Interviewer: The target is aminodeoxychorismate lyase from Gammaproteobacteria.

Target sequence: MILINGQPENRIDVADRGLQYGDGLFETIAYRHGRLEFLSDHLSRLKEGCNRLNIAFSASQQQSLISEIDSVCQQLNSDAVIKVMITRGPGGRGYRYQSEMPTTRIISSHAMPVYPVANVSGITVRICQQRLAINPSLAGIKHLNRLEQILARNEWQDDTIAEGVMLDYQERVIEGTMSNLFLVKNNELLTAELSSAGIAGIMRKQLIKVADELGIPLNITTLTLDELKSAEEVFVCNSLIGIWPVIRITDLNVDFSHGPLTQILQNALNSINTDE

Starting minibinder: DDDDDDDDRERIRRYRRLVKVIVKFFEEQAGDDDEELKEEVIRLVRKFEEYDEDDGDDNGEKIREIIRKMFKLAMKLMKKHQERERERRRRRGG

This is the structural model for those sequences.
Amino acid sequence: MILINGQPENRIDVADRGLQYGDGLFETIAYRHGRLEFLSDHLSRLKEGCNRLNIAFSASQQQSLISEIDSVCQQLNSDAVIKVMITRGPGGRGYRYQSEMPTTRIISSHAMPVYPVANVSGITVRICQQRLAINPSLAGIKHLNRLEQILARNEWQDDTIAEGVMLDYQERVIEGTMSNLFLVKNNELLTAELSSAGIAGIMRKQLIKVADELGIPLNITTLTLDELKSAEEVFVCNSLIGIWPVIRITDLNVDFSHGPLTQILQNALNSINTDE
Amino acid sequence: DDDDDDDDRERIRRYRRLVKVIVKFFEEQAGDDDEELKEEVIRLVRKFEEYDEDDGDDNGEKIREIIRKMFKLAMKLMKKHQERERERRRRRGG
């Protein structure tokens, strides 16, 4: 089921700036056991993205969006992914936009992806050749300009490789193609600061919160390949998969264990999510 | 004001879940050699239950401190298991 500005529809105006320029933002929200996971956090990230791009997202537009998401969910009989998009809408010539453009809201439901059960015990990853642009103006938000991730993901066809680690153009380790990355060293968590590149993931936000609640030292900093190689535990995360421990990085010829800090964090996230 | 109370209640529910995760970890991982750690966890769970029952809106920080102490005990247990695993490997290696 697809709603566009609240109407059952699967076509947009060709002039829509989402199509023309990627002028918009999106969210992918897990719907499991009859519930939207981390909905409040997803809406907050969407609102932040709209603010960063100067796309209007008023209280009434947010209320409409929530009602439309609920309508789509009411048609579901099983677990699903809810994709939410906001574009600046149709209009304008070239890059200049007009001050009050009619935004486009797009809500669609999709089948939940099926991953190997073994991924929760450990995955193999590679290092991508494609680099992330360093762009503080756009860092952290989930906008529609995803060509770097598309190019990176298509560097491999090997189904035994579950994710690719992406660096920026200064060779800093930032994230995966569809996930955020954490390291464990000396019983501390480390994750990349995202001021210049990367997407501030919802699960990353939850893990930062859980680390604070448990008293786990957490360092949000620049990460290098040397730090990645020497980590005791490595994991990736996103709002659909939770946490996947990394047990091997092929390009670096290193192995890691599915370690105890990763296991406790997996259990903490599962407990928090299922009792809602 | 009702929104503030709902946020506090959601935070306390979240803390209960974290306490349950740590307790389950100890139930599954702690053995006969870990009795001192088990006793410390039991004492902390009892303190948690006291604050959880007191209906005090300011108990959130006290419960959070209990969670952090419980997690420190979990870390001690993890370190003991890592040392036992290393010793087992040395005895088999040769």
């Amino acid at each position: 089921m697809i709603l566009i500005n609240g109407q059952p529809e699967n076509r947009i105006d060709v002039a829509d700036r989402g199509l023309q320029y990627g002028d918009g933002l999106f969210e992918t929200i897990a719907y499991r056991h009859g519930r939207l996971e981390f909905l409040s956090d997803h809406l907050s990230r969407l609102k932040e993205g709209c603010n960063r791009l100067n796309i209007a997202f008023s209280a009434s537009q947010q209320q409409s969006l929530i009602s439309e998401i609920d309508s789509v969910c009411q048609q579901l009989n099983s677990d699903a992914v809810i994709k939410v998009m906001i574009t600046r809408g149709p209009g304008g010539r070239g890059y200049r936009y007009q001050s009050e453009m009619p935004t486009t809201r797009i809500i669609s439901s999709h089948a939940m992806p099926v991953y190997p059960v073994a991924n929760v015990s450990g995955i193999t990853v590679r290092i991508c050749q494609q680099r992330l642009a360093i762009n503080p103006s756009l860092a952290g938000i989930k906008h529609l300009n995803r060509l770097e991730q598309i190019l990176a993901r298509n560097e491999w066809q090997d189904d035994t490789i579950a994710e690719g680690v992406m660096l920026d153009y200064q060779e800093r380790v930032i994230e995966g193609t569809m996930s955020n990355l954490f390291l464990v060293k000396n019983n501390e968590l480390l994750t990349a600061e995202l001021s210049s590149a990367g997407i501030a993931g919802i699960m990353r936000k939850q893990l930062i919160k859980v680390a604070d609640e448990l008293g786990i030292p957490l360092n949000i900093t620049t990460l290098t390949l040397d730090e990645l190689k020497s980590a005791e535990e490595v994991f990736v995360c996103n709002s659909l998969i939770g946490i996947w421990p990394v047990i091997r990085i092929t390009d670096l010829n290193v192995d890691f264990s599915h370690g105890p800090l990763t296991q406790i964090l997996q259990n903490a996230l599962n407990s928090i999510n299922t009792d809602e | 004001d009702d929104d503030d109370d709902d946020d506090d209640r959601e935070r306390i529910r979240r803390y209960r879940r974290l306490v349950k995760v740590i307790v389950k970890f100890f139930e599954e991982q702690a053995g006969d050699d870990d009795e001192e750690l088990k006793e410390e966890v039991i004492r902390l769970v009892r303190k948690f239950e006291e604050y959880d029952e007191d209906d005090g809106d300011d108990n959130g920080e006290k419960i959070r401190e209990i969670i952090r102490k419980m997690f420190k005990l979990a870390m001690k247990l993890m370190k003991k298991h890592q040392e036992r695993e290393r010793e087992r490997r040395r005895r088999r290696g040769g």

All structures and binding effects here are computational predictions, not experimental measurements.

Could you say whether R17A in the binder is a favourable change?

Designer: Yes, it is predicted to be strongly favourable. R17, in the binder's first helix, lies against target S271 and forms a salt bridge with D275. Alanine gives up that bridge, but touches target S271 and I272 and makes a backbone hydrogen bond to S271. A small side chain may let the two helices settle closer together. This variant becomes the incumbent.

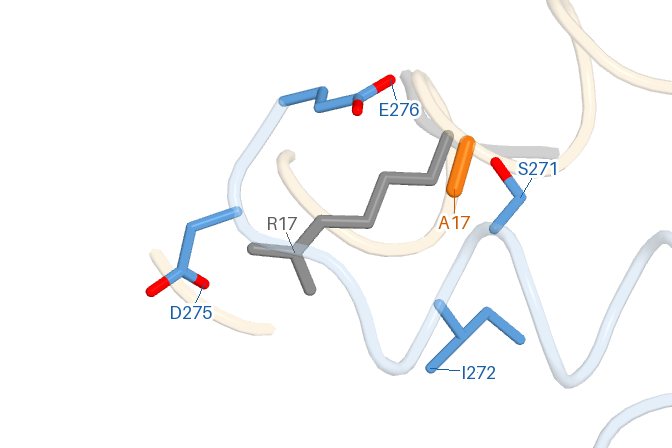
R17A near target S271, I272, D275 and E276, with the old side chain gray, the new one orange and target residues blue. Here and below, any dashes link polar atoms that lie close in one sampled model; only those that persist from model to model count as bonds in the text.

Interviewer: Does adding Q82M hurt binding?

Designer: No, predicted binding is essentially unchanged. Neither glutamine nor methionine at this spot in the binder's third helix keeps a steady contact with the target, so the added hydrophobicity seems to have nothing to act on. We keep Q82.

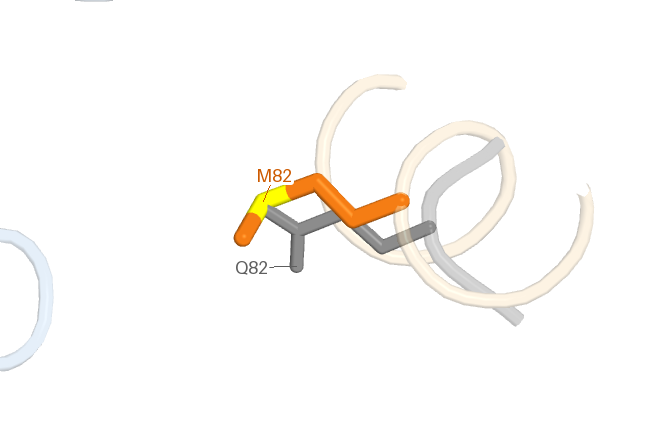
Q82M, with no target residue close enough to be drawn.

Interviewer: Does L18Y+M75V improve complementarity at the interface?

Designer: No, modelled binding stays about the same. L18, in the first helix, rests against target E213, L214 and A268. Tyrosine keeps those neighbours, reaches V210 and I272, and hydrogen-bonds to E213. In the third helix, position 75 touches target N187 as either methionine or valine. However, binder A17 loses its hydrogen bond and F71 loses contact with target L214, so gains and losses may cancel. Neither substitution is kept.

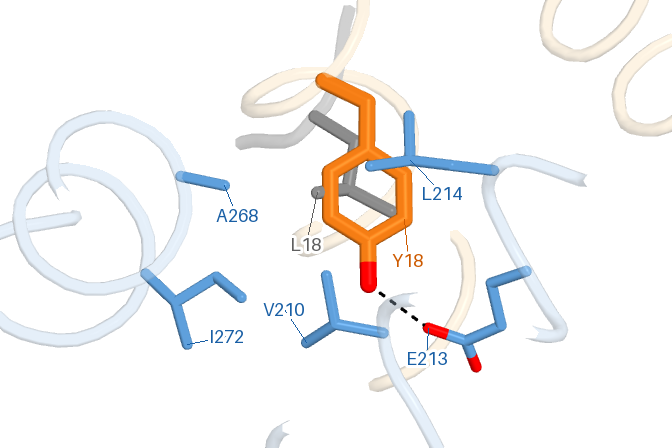
L18Y among target V210, E213, L214, A268 and I272.

Interviewer: Is I67V+M75V a favourable change?

Designer: Yes, the prediction is favourable. I67, in the third helix, sits against target L214, whereas the shorter valine only grazes E213 and L214. V75 retains the contact with target N187, and binder R13 gains a hydrogen bond to the backbone of target D275. Less bulk may help the helices seat themselves, but I can't credit either substitution alone. Both join R17A in the new incumbent.

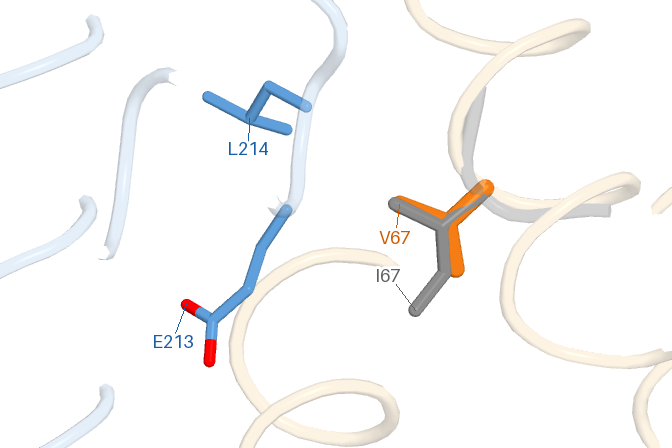
I67V beside target E213 and L214.

Interviewer: Does F25L+I66A hurt binding?

Designer: Yes, it lowers predicted binding. The F25 ring in the first helix lies against target I264, and leucine has no lasting contact there. Binder position 66, in the third helix, has no steady target contact before or after. The lost hydrophobic contact is a plausible cause, though this pair can't separate the two effects. The incumbent stands.

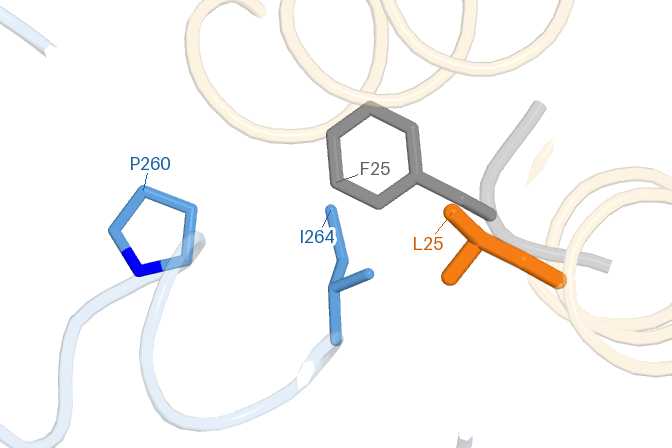
F25L, from F25L+I66A, near target P260 and I264.

Interviewer: Does F25L alone improve the fit?

Designer: No, modelled binding worsens sharply. Leucine only brushes target I264, and binder R13 loses its hydrogen bonds to the backbone of target I272 and D275. New contacts, including a hydrogen bond from binder K79 to target N187, don't compensate. Hydrophobic character alone seems insufficient, and the reach and broad face of the ring probably matter. The contacts don't explain why the loss is milder with I66A. F25 stays.

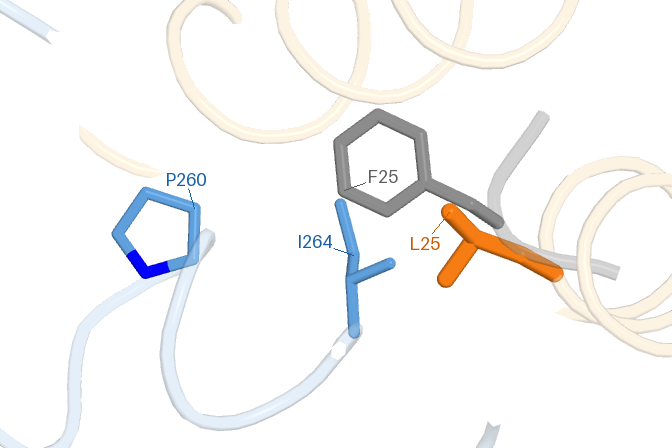
F25L on its own, near target P260 and I264.

Interviewer: Would V67Y be favourable?

Designer: No, it is predicted to be highly unfavourable. Valine makes only glancing contact with target E213 and L214, and with tyrosine there is no reliable bound arrangement, so I can't describe new contacts. A site that accepts isoleucine and valine may simply lack room for a large, rigid ring. We keep V67.

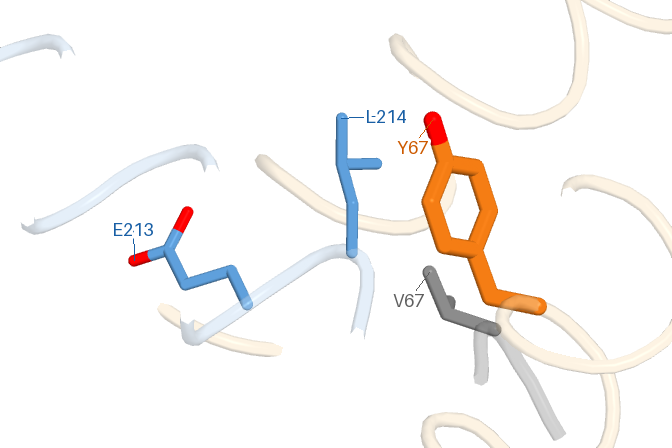
V67Y beside target E213 and L214.

Interviewer: Does V67M+F71L hurt binding?

Designer: Yes, it hurts predicted binding badly. F71, in the third helix, covers a hydrophobic patch formed by target L214, I216, L261 and I264. Leucine loses L214, although M67 now reaches that residue. Binder R68 also loses its salt bridge and hydrogen bond to target D212. Two aliphatic side chains may be a poor replacement for one well-placed ring, but either substitution could contribute. Neither carries forward.

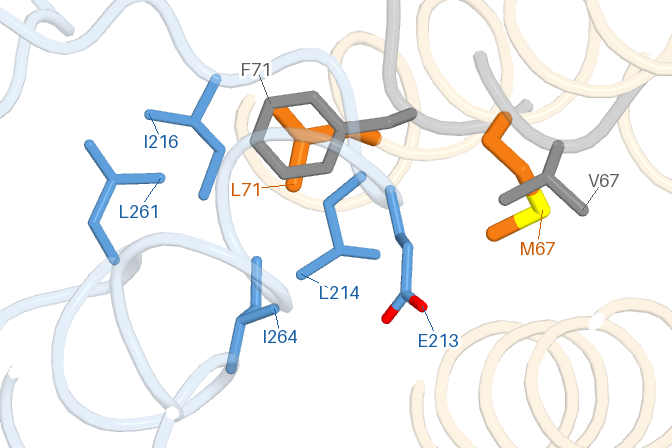
V67M+F71L against target E213, L214, I216, L261 and I264.

Interviewer: Does R14H improve complementarity?

Designer: No, computed binding worsens. R14, in the first helix, forms a salt bridge with target E213 and touches I272, though it also lies near the like charge of K209. Histidine avoids that repulsion and hydrogen-bonds to E213, but being shorter and mostly uncharged, it gives up the bridge. Binder R13 and K20 also lose polar links to target D275. Arginine's charge and reach appear worth the awkward neighbour, and it stays.

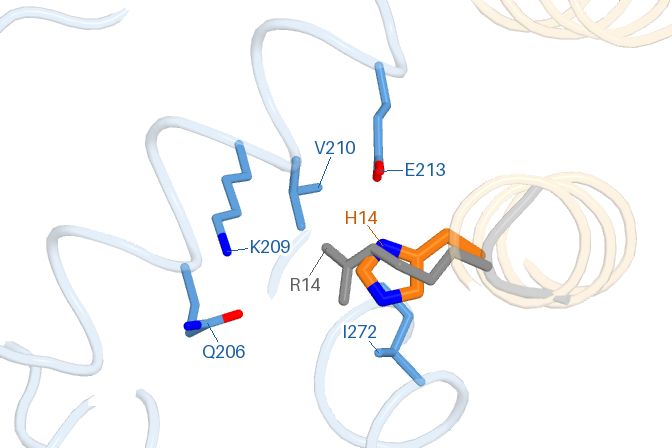
R14H among target Q206, K209, V210, E213 and I272.

Interviewer: Is L18E a favourable substitution?

Designer: No, the prediction is very unfavourable, and the binder has no dependable placement on the target. Glutamate would put a negative charge beside target E213 and against nonpolar L214 and A268, where leucine nestles. Repulsion and the cost of burying a charge are likely reasons, consistent with uncharged tyrosine being tolerated in L18Y+M75V. We keep L18.

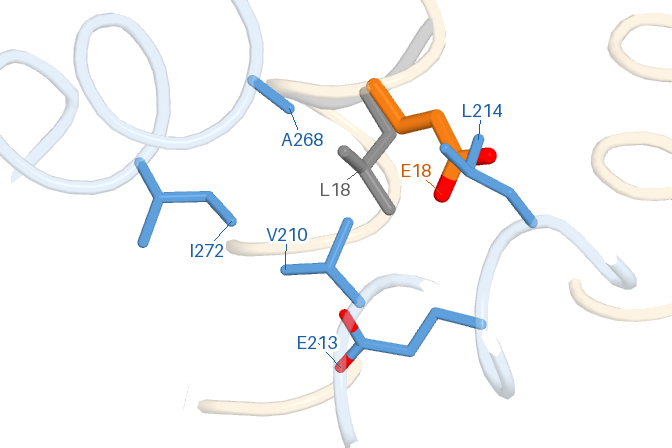
L18E laid onto the incumbent's pose, near target V210, E213, L214, A268 and I272.

Interviewer: Does F25A hurt binding?

Designer: Yes, the predicted loss is large. Alanine makes no steady contact where the ring meets target I264, and binder V75 comes away from target N187. A new hydrogen bond from binder R14 to target Q206 doesn't make up for it. Together with F25L, this suggests the position needs a large side chain to bridge the gap. The incumbent is unchanged.

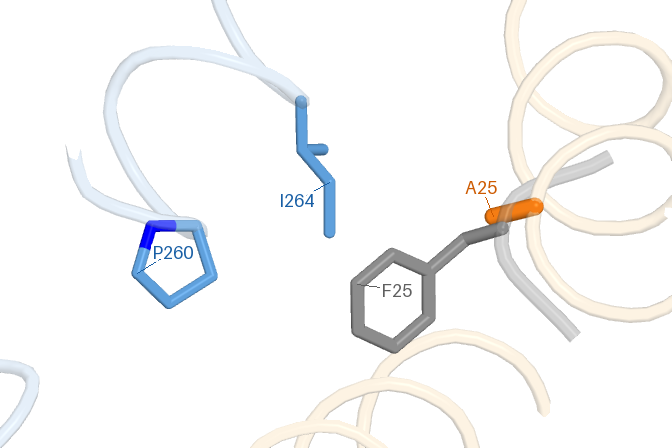
F25A near target P260 and I264.

Interviewer: Does R64K improve the match with the target?

Designer: No, modelled binding is about level. Arginine and lysine at this third-helix position both form a salt bridge with target D212, so either positive group seems adequate. With no clear gain, R64 remains.

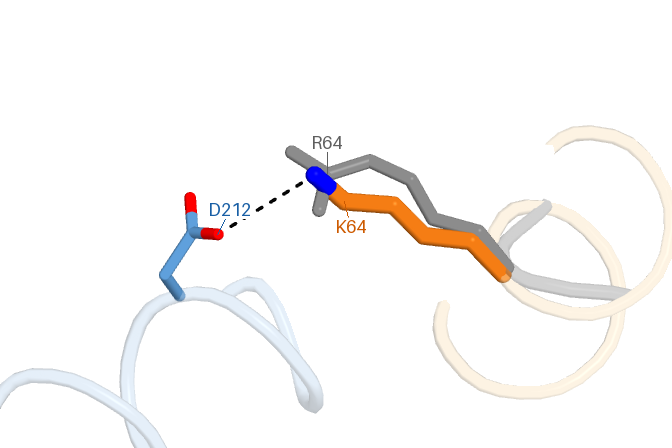
R64K beside target D212.

Interviewer: Is R64K+F71V favourable?

Designer: No, it is computed to be strongly unfavourable. V71 still touches target L214 and I216 but no longer reaches L261 or I264. The binder shifts, and K64 loses the bridge to target D212, merely skimming E213. Since R64K alone is neutral, F71V is the likely cause, with valine too small to span the patch. We keep the incumbent.

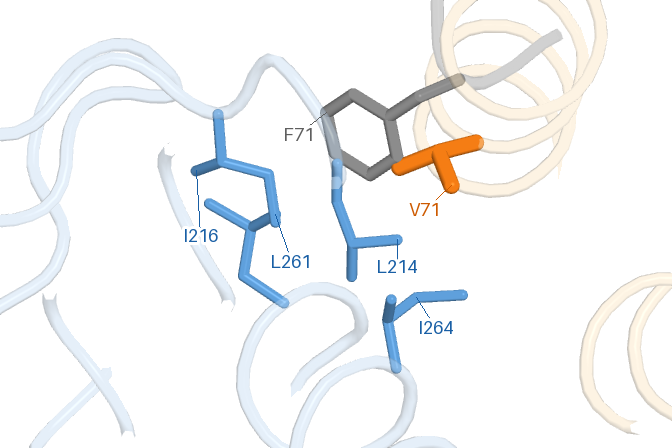
F71V against target L214, I216, L261 and I264.

Interviewer: Does R68Y+F71L hurt binding?

Designer: Yes, predicted binding falls steeply, and no trustworthy bound structure emerges. In the incumbent, R68 of the third helix holds target D212 through both a salt bridge and a hydrogen bond to its backbone, while resting against G215. Tyrosine cannot supply that charge, and leucine offers less surface than F71. Two neighbouring anchors are probably weakened at once, so I can't divide the blame. Both substitutions are dropped.

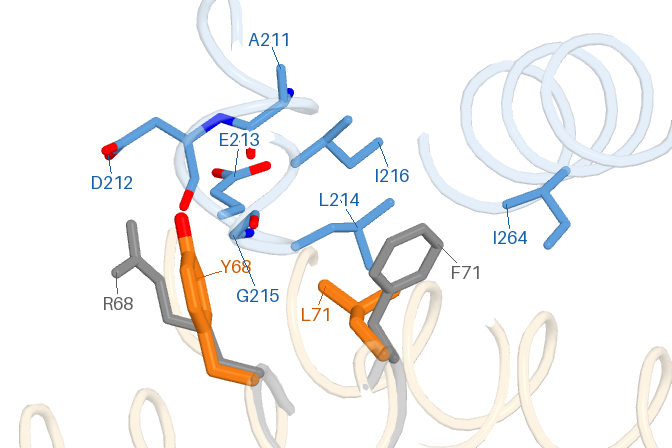
R68Y+F71L laid onto the incumbent's pose, near target D212, L214, G215, I216 and I264.

Interviewer: Does R16K improve complementarity?

Designer: No, predicted binding is effectively the same. Although this first-helix position is next to binder A17, neither arginine nor lysine engages the target steadily, and the charge is preserved. R16 stays.

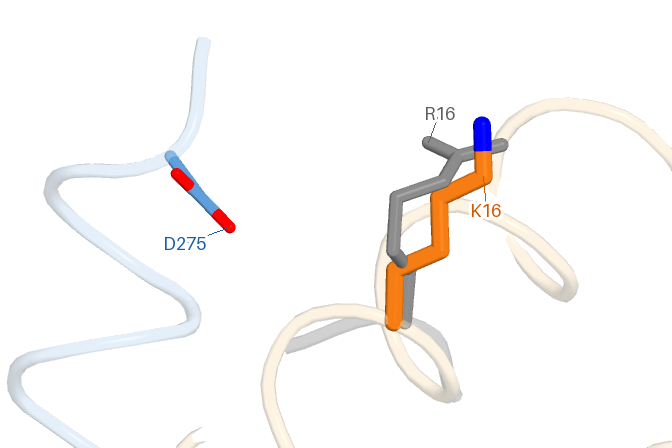
R16K with target D275.

Interviewer: Is R68K+F71V a favourable change?

Designer: No, it is predicted to be far worse, with too uncertain a placement to assign contacts. Lysine keeps the charge but lacks arginine's broad hydrogen-bonding group, which may matter for holding both the side chain and backbone of target D212. However, F71V is already suspect from R64K+F71V, so this doesn't show that lysine itself is harmful. The incumbent remains.

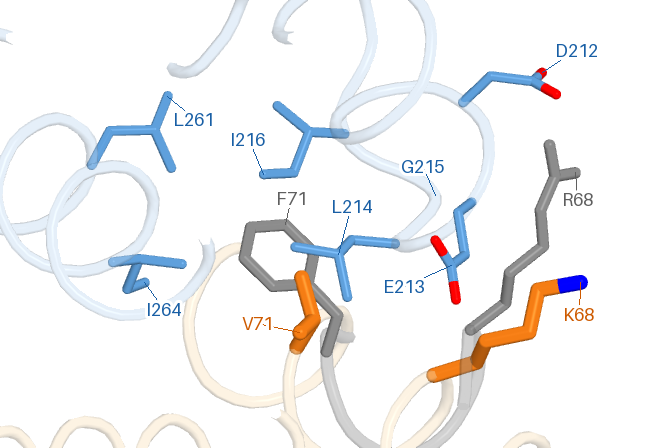
R68K+F71V laid onto the incumbent's pose, near target D212, L214, G215, I216, L261 and I264.

Interviewer: Which design comes out best overall?

Designer: It is R17A+I67V+M75V, which has a confidently modelled interface and is predicted to bind far better than the starting design.

Final sequence: DDDDDDDDRERIRRYRALVKVIVKFFEEQAGDDDEELKEEVIRLVRKFEEYDEDDGDDNGEKIREIVRKMFKLAVKLMKKHQERERERRRRRGG

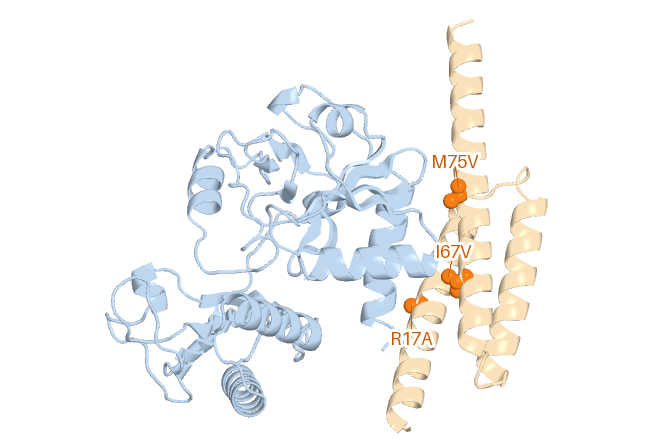
The whole final complex, with the target pale blue, the binder pale orange and side chains that differ from the start as orange spheres.

Interviewer: What does this target want from a binder?

Designer: The predictions favour a hydrophobic centre carried by the binder's first and third helices. F71 spans target L214, I216, L261 and I264, F25 meets I264, and uncharged L18 fits against L214 and A268, with binder V21 and M78 adding contacts alongside. The evidence for a large ring is direct at position 25 and comes from paired substitutions at 71.

Around that centre, they favour positive side chains facing the target's acidic residues: R14 for E213, R68 and either arginine or lysine at 64 for D212, and K20 for D275. Small side chains are preferred elsewhere, with alanine at binder position 17 and valines, as a pair, at 67 and 75. The substitutions at 16 and 82 make little difference.

The changes to avoid, going by these predictions, are shrinking either phenylalanine, placing an acid at 18, putting a bulky ring at 67 and trading R14 for histidine. Extra contacts alone are a poor guide, since several variants gain them without any rise in predicted binding.